The target is a hemerythrin HHE cation binding domain-containing protein from Pseudomonadota.

Target sequence: MASEADAVALLKSDHRKVEELFEQFEKAKDGTRKRKLADQICLELAVHAKIEEDVFYPACRGKIEEDLLDEAHVEHDGAKVLLAEIAATSPDDEFFDAKVKVLSEMIKHHVEEEEKRVEGMFSQARKAGLDMDALGRTMAARKQELTASYTKSGIPSPETPTFSGTRLAAAA

Starting minibinder: SAERQVERLRRLIRDLESDPDIGFDMAHKIFLEIIALRRDYGDALDEVRELLRELYRVVAEKERRER

Predicted complex (target, then binder):
Amino acid sequence: MASEADAVALLKSDHRKVEELFEQFEKAKDGTRKRKLADQICLELAVHAKIEEDVFYPACRGKIEEDLLDEAHVEHDGAKVLLAEIAATSPDDEFFDAKVKVLSEMIKHHVEEEEKRVEGMFSQARKAGLDMDALGRTMAARKQELTASYTKSGIPSPETPTFSGTRLAAAA
Amino acid sequence: SAERQVERLRRLIRDLESDPDIGFDMAHKIFLEIIALRRDYGDALDEVRELLRELYRVVAEKERRER
């Protein structure tokens, strides 16, 4: 049985998948294809952010640099605003691609900060001695639950606690 | 002040538009600061909308030039 029991390995795998989806979006010419890719990107990112916020980041709290966790939460909330905007924007809108581009750059920075070999979040978490196998099993189970739930019922309305009072209406 | 921050963000968007050495990585930073502006100055909603529209316009134009 293949297993990604290591929490960092699981999160990196999610990062590679999302990076591939962004590459496909940049090559896509058709609005239906772009809509499909954008929806999948939003699903992957919503699930990824949720397992980090529910499992990984709490395990890191108090054990790694607090600024890394604080920045990650701000970036997560910014991404959630963009996910809601993209979901509400037609692929024919002149700004649809620009919104996805801003999201892709935000995710690129977020991934780079987490994966930096020296002083990055994943490096600090490993040095702190977190049980990566136990965290990985918990996160994998949670990822399965969230993916099934969000596929069936849609991604829930974003909660953006670092942007308290900020609510961007859907484009309808 | 909110006015000072709005003017600074407008300058950053103009720099993104006019300076070919400023890459798309700056766009996400500007986006985060625009969103944070509403948190810090709750009555800046019209300015936030205007700044976001301008950011997206500049990103779209820059993407066309480089594509």

All structures and binding changes described here were predicted by computation, and none was measured.

## Candidate 1: two phenylalanines, two arginines

The first candidate made four swaps in the binder: F24Y, F31M, R53E and R57L. Predicted binding was much weaker, and no reliable pose emerged.

On the binder's second helix, F24 had rested against target K101 and E105, while F31 filled a largely hydrophobic patch formed by target G78, V81, L82, V102 and M106. Both arginines, on the third helix, had leaned on target F95. A flexible methionine may fill the patch less well than a flat ring, but any of these swaps could have contributed. The starting sequence remained the working design.

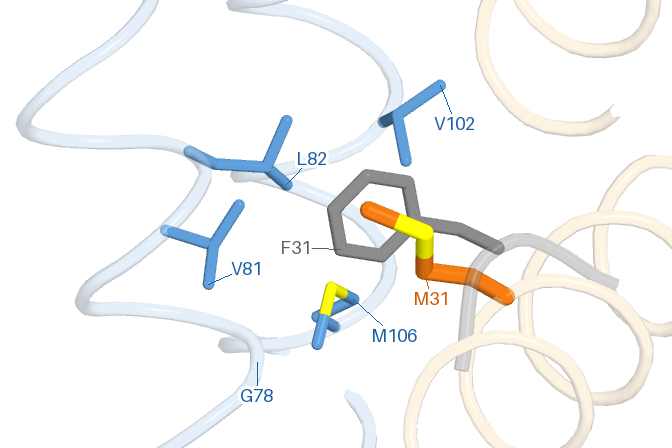
F31M beside target G78, V81, L82, V102 and M106, with the old side chain gray, the new one orange and target residues blue. Throughout, dashed lines are the polar contacts of just the one model drawn; the text counts only contacts that most of the models share.

## Candidate 2: exchanging rings

F31W, Y56H and R57K came out far behind in the prediction, with no dependable placement on the target.

Binder Y56 had hydrogen-bonded to target E85 and touched F95 and K99, a reach that the shorter histidine may lack. Tryptophan could have crowded the patch around binder position 31, and lysine lacks the flat guanidinium group that arginine offered target F95.

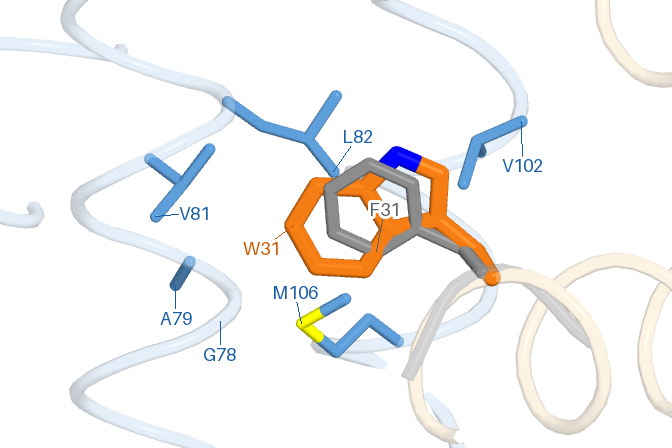
F31W laid onto the earlier pose, among target G78, A79, V81, L82, V102 and M106.

## Candidate 3: a pair of methionines

With D25E, A27S, H28M and E63M, computed binding went up, and this became the working design.

Binder M28 kept the histidine's contacts with target E105, M106 and H109. M63 retained target K101 and added D97, plausibly because a neutral chain sits beside an aspartate more comfortably than glutamate does. Binder S27 only grazed target V102 and E105, while E25 brought its negative charge close to that same glutamate. The set may have gained despite that repulsion, though no single swap can take the credit.

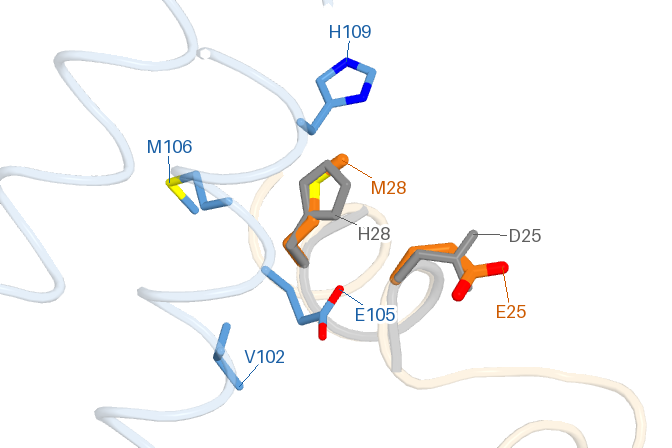
H28M and D25E near target V102, E105, M106 and H109.

## Candidate 4: an acid and two shorter side chains

S27E, L32A and R57N produced a large predicted loss and left the binding pose uncertain.

Binder L32 had touched target M106, and R57 had lain against target F95, so shortening them probably removed useful packing. Glutamate at binder position 27 may also have been repelled by target E105.

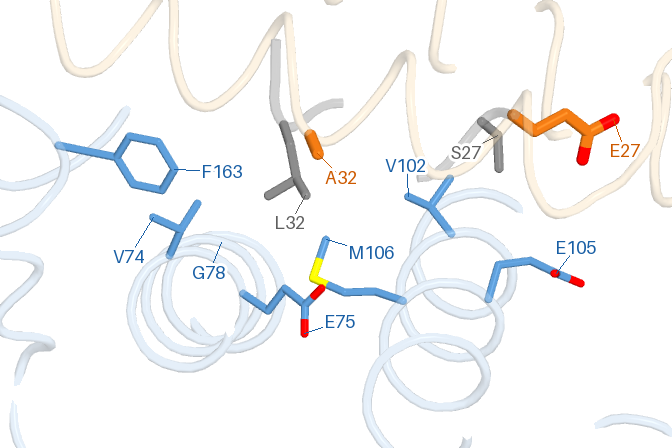
L32A and S27E laid onto the earlier pose, near target V74, E75, V102, E105, M106 and F163.

## Candidate 5: outside the contact surface

L37F, R49D and V58A left predicted binding about where it was.

None of the original residues had a lasting contact with the target. Afterward, binder D49 just brushed target L168, and the other two stayed clear, which fits the flat result. The swaps were not kept.

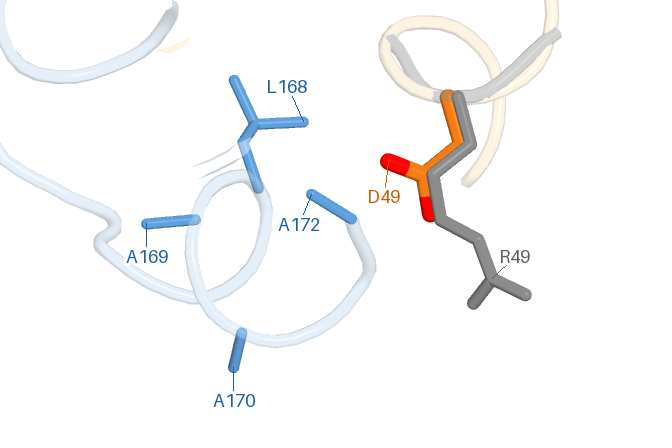
R49D near target L168, A169, A170 and A172.

## Candidate 6: moving a branch

Combining L16F, I35L and G42P gave a better predicted binder, and all three swaps entered the working design.

Only binder position 35 touched the target, and leucine met the same V81, F163 and L168 that isoleucine had. Binder V59 actually lost its contact with target V102, so the contacts don't explain the gain. Leucine favors helices more than isoleucine does, proline can stiffen a loop, and F16 might have improved packing within the binder, but these effects were not separated.

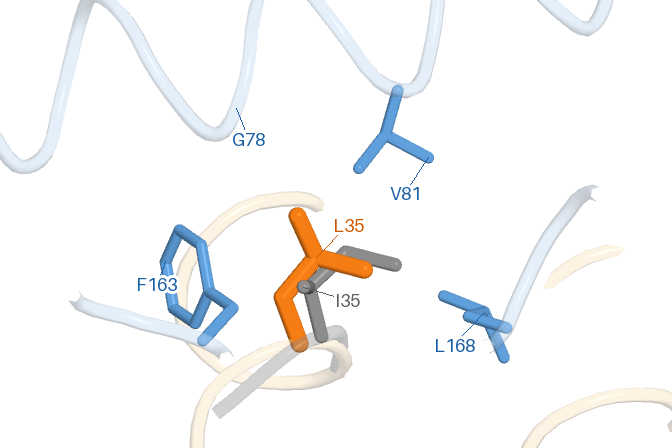
I35L beside target G78, V81, F163 and L168.

## Candidate 7: both ends of the lysine contact

Computed binding fell steeply with F24L, S27R, F31Y and M63A, and the complex could not be modelled with confidence.

Binder F24 and M63 had both pressed against target K101, and both became smaller. Tyrosine brought a hydroxyl to the greasy patch around target V81 and L82, where it may have lacked a hydrogen-bond partner. Arginine also demanded more room beside target V102 than serine had.

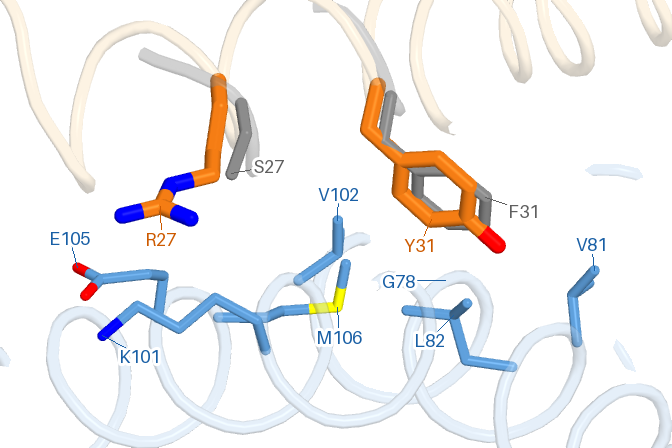
F31Y and S27R laid onto the earlier pose, near target G78, V81, L82, K101, V102, E105 and M106.

## Candidate 8: around the end of the third helix

The candidate carrying R38Y, V59L, A60H and M63A was a far poorer predicted binder, without a trustworthy pose.

Binder V59 had sat against target A98 and K101, with A60 just skimming E94 and A98. Enlarging both may have pushed the helix away. Meanwhile, M63A shortened the side chain that had reached target D97 and K101, and R38Y replaced the one touching target T166.

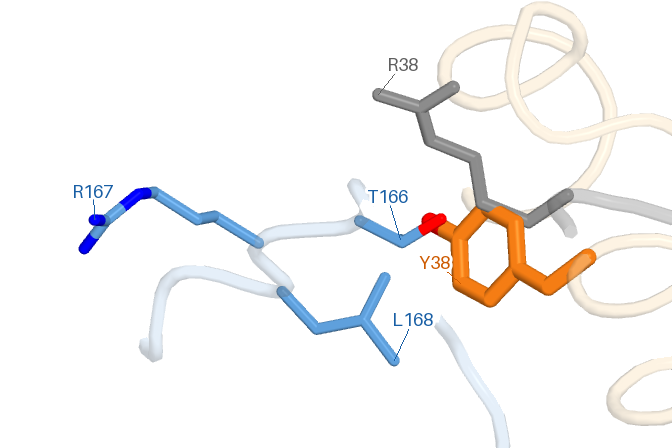
R38Y near target T166, R167 and L168.

## Candidate 9: rearranging charges

R4E, A44R, E50A and K62R made no appreciable difference to predicted binding.

These binder positions, spread over the first helix, a loop and the third helix, had no persistent target contact before or after. Charge changes this far out seemed to matter little, and the working design stayed as it was.

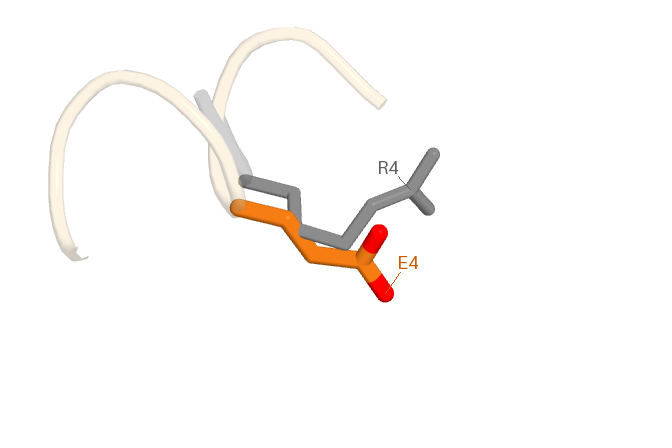
R4E, with no target residue close enough to be drawn.

## Candidate 10: shifting bulk along the second helix

E25F, M28A and R53K came out roughly level in the prediction.

Binder A28 still touched target E105 and M106 but no longer reached H109. F25 took up that histidine contact and also made a backbone hydrogen bond with target E105, so one swap may have offset the other. Binder K53 stayed against target F95, and V59 regained target V102. The swaps were not carried forward.

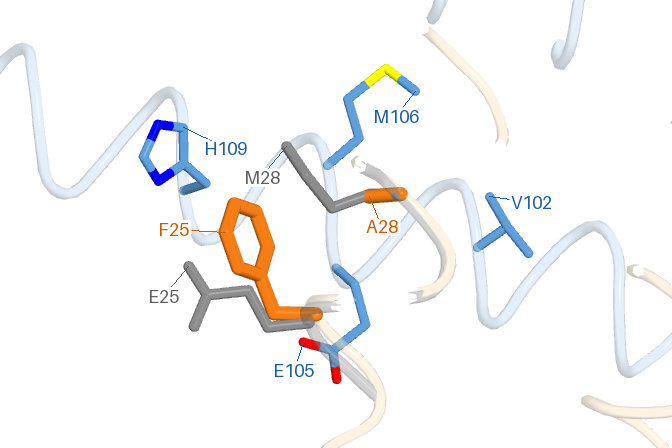
M28A and E25F near target V102, E105, M106 and H109.

## Candidate 11: proline at position 28

After E25D, S27A and M28P, computed binding was essentially unchanged, as was the working design.

The first two swaps restored the binder's starting residues, which lightly touched target E105 and V102, respectively. P28 kept target E105 and M106 and gave up H109, this time with no ring to replace the contact. Elsewhere, binder V59 picked up target V102, while R38 let go of target T166. Proline often disrupts helices, but this position lies near the helix's start, where it is more easily accommodated.

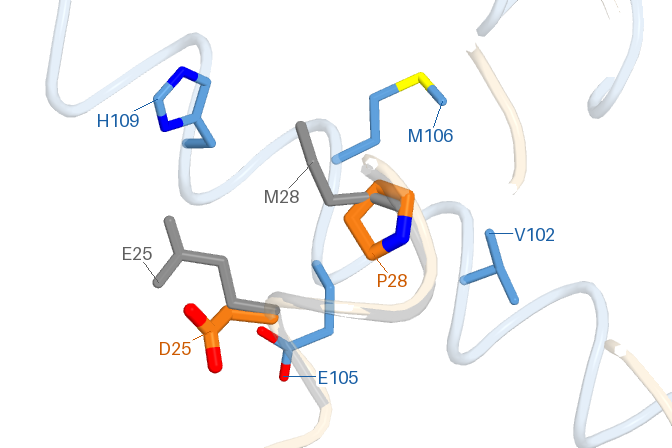
M28P and E25D near target V102, E105, M106 and H109.

## Candidate 12: along the second helix

Predicted binding was much weaker for E25N, F31Y, L35V and R38K.

The modelled binder shifted position. Its Y31 touched only L82 of the target patch that phenylalanine had filled, and V35 lost target V81, F163 and L168. Binder N25 and K38 made no stable contacts, and L52 came away from target L168. A more polar ring and a shorter neighbor could together have loosened the hydrophobic center of the interface.

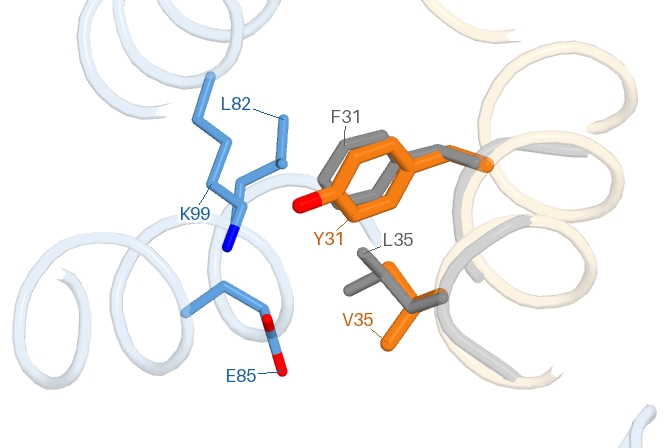
F31Y and L35V near target L82, E85 and K99, with the old binder laid onto the new pose.

## Candidate 13: a threonine and two tryptophans

M28T, L52W and V59W brought a large predicted loss, and no convincing pose was found.

Binder M28 had touched target E105, M106 and H109, but alanine and proline had been tolerated there, so lost length alone seems an unlikely cause. The tryptophans are stronger suspects, since they put bulky rings where binder L52 had met target L168 and binder V59 had met target A98 and K101.

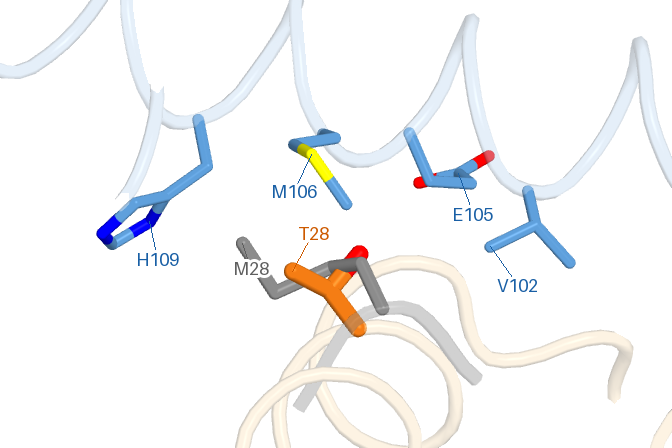
M28T laid onto the earlier pose, near target V102, E105, M106 and H109.

## Candidate 14: polar groups on the third helix

With S27A, L52K and M63Q, the prediction showed neither a clear gain nor a clear loss.

Binder K52 traded packing on target L168 for a salt bridge to target E85, which binder Y56 now also packed against. Q63 kept target D97 and K101 and added hydrogen bonds to the backbone of D97 and A98. Binder A27 remained a glancing neighbor of target V102, and R38 lost target T166. The new polar interactions may only have repaid the lost packing and the cost of shedding water. The working design was retained.

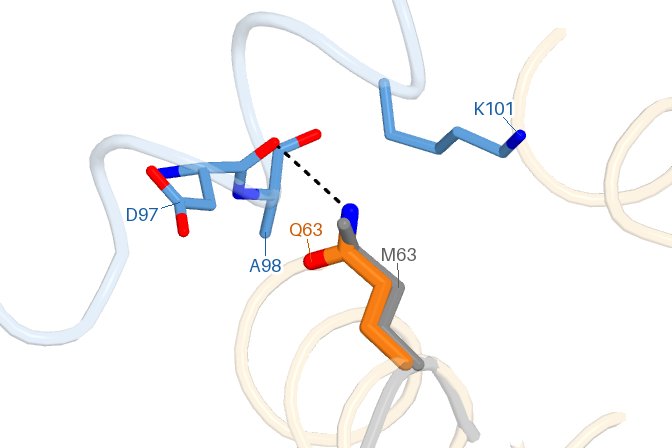
M63Q beside target D97, A98 and K101.

## Candidate 15: branched side chains and a glycine

S27I, L32V and R38G sent computed binding sharply down.

Binder I27 packed against target V102, but V32 lost target F163 and only skimmed V74 and M106. G38 no longer reached target T166, and binder M28 slipped off target E105. The T166 contact had disappeared before at no evident cost, so weaker packing at position 32 is a likelier cause. Glycine and two beta-branched residues may also have destabilized the helix.

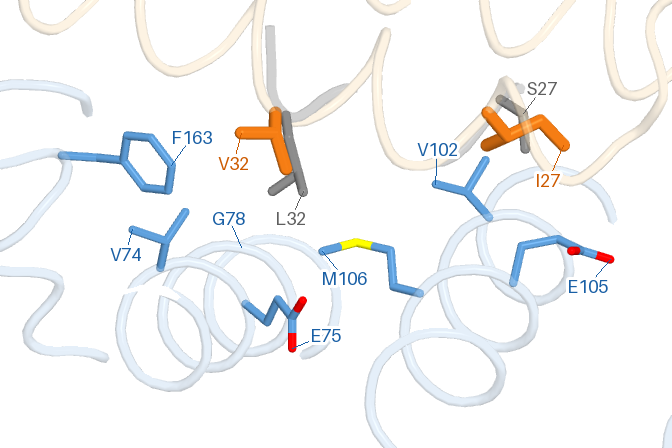
L32V and S27I near target V74, E75, G78, V102, E105, M106 and F163.

## Candidate 16: tyrosine, isoleucine and glutamate

The combination of E25Y, L35I and A60E finished far behind in the prediction, its placement unresolved.

Isoleucine at binder position 35 had previously packed against target V81, F163 and L168, and a ring had been tolerated at position 25, near target H109. That points tentatively to A60E, which put a larger, acidic side chain beside target E94 and A98.

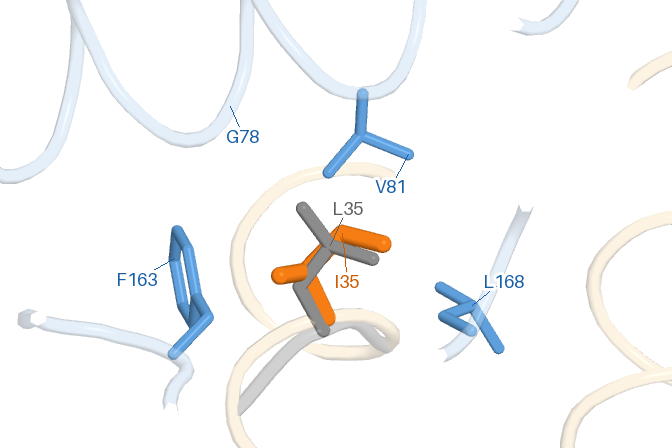
L35I laid onto the earlier pose, beside target G78, V81, F163 and L168.

## Candidate 17: serine at position 31

F31S, L32M, R38K and A60E made a much poorer predicted binder, for which no pose could be trusted.

Serine could hardly cover the hydrophobic target patch that binder F31 had occupied. The set also altered the side chains that had met target M106, F163 and T166, and again placed an acid near target E94, so several problems may have added up.

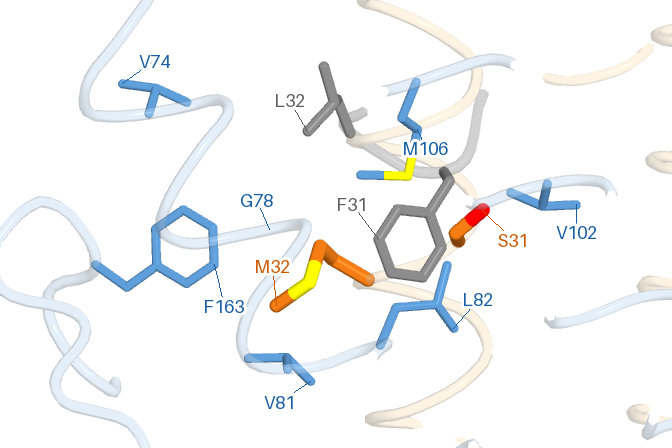
F31S and L32M near target V74, G78, V81, L82, V102, M106 and F163.

## Candidate 18: revisiting earlier swaps

R4E, E25D, S27A and M28P held predicted binding about steady.

This was candidate 11 plus a charge reversal away from the target. Binder P28 again kept target E105 and M106 without H109, while D25 and A27 made only light contact. Binder L32 gained target V74 and V59 gained target V102, whereas R38 and L52 lost target T166 and L168. The swaps were not adopted.

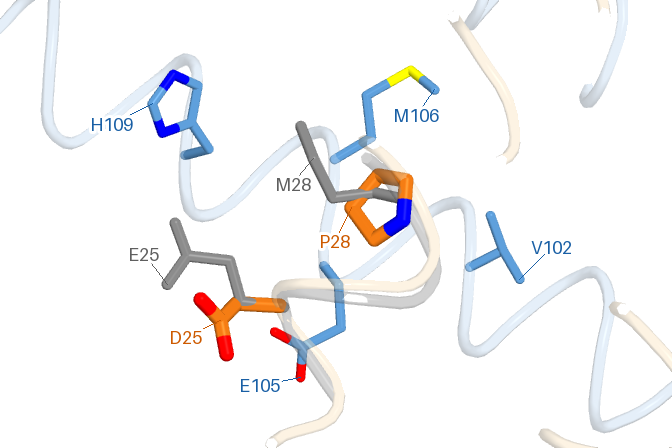
M28P and E25D near target V102, E105, M106 and H109.

## What the target wants

The best design overall was candidate 6, carrying L16F, D25E, A27S, H28M, I35L, G42P and E63M. Its predicted binding was far stronger than the starting design's, and its interface was modelled with confidence.

Final sequence: SAERQVERLRRLIRDFESDPDIGFEMSMKIFLEILALRRDYPDALDEVRELLRELYRVVAEKMRRER

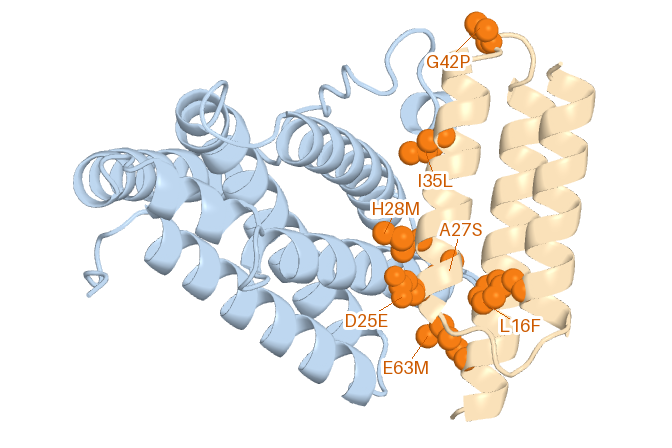
The final complex, with the target pale blue, the binder pale orange and side chains that differ from the start as orange spheres.

The predictions favor a hydrophobic center on the binder's second helix: F31 against target G78, V81, L82, V102 and M106, flanked by L32 on target M106 and F163 and L35 on target V81, F163 and L168. Every candidate that replaced F31 or L32 suffered a large predicted loss, though always alongside other swaps.

They also favor keeping binder F24 against target K101 and E105, Y56 hydrogen-bonded to target E85, and long, basic side chains at binder positions 53 and 57 against target F95. Lysine was tolerated at 53, whereas R57 was only ever replaced in losing sets. Position 63 suited a long, neutral methionine or glutamine beside target D97 and K101. Positions 25, 28 and 52 allowed more variety.

The predictions argue against polar residues at binder position 31, shorter ones at 32 or 35, and added bulk at 27, 59 or 60. Acids at 27 and 60 look especially risky, given their closeness to target E105 and E94.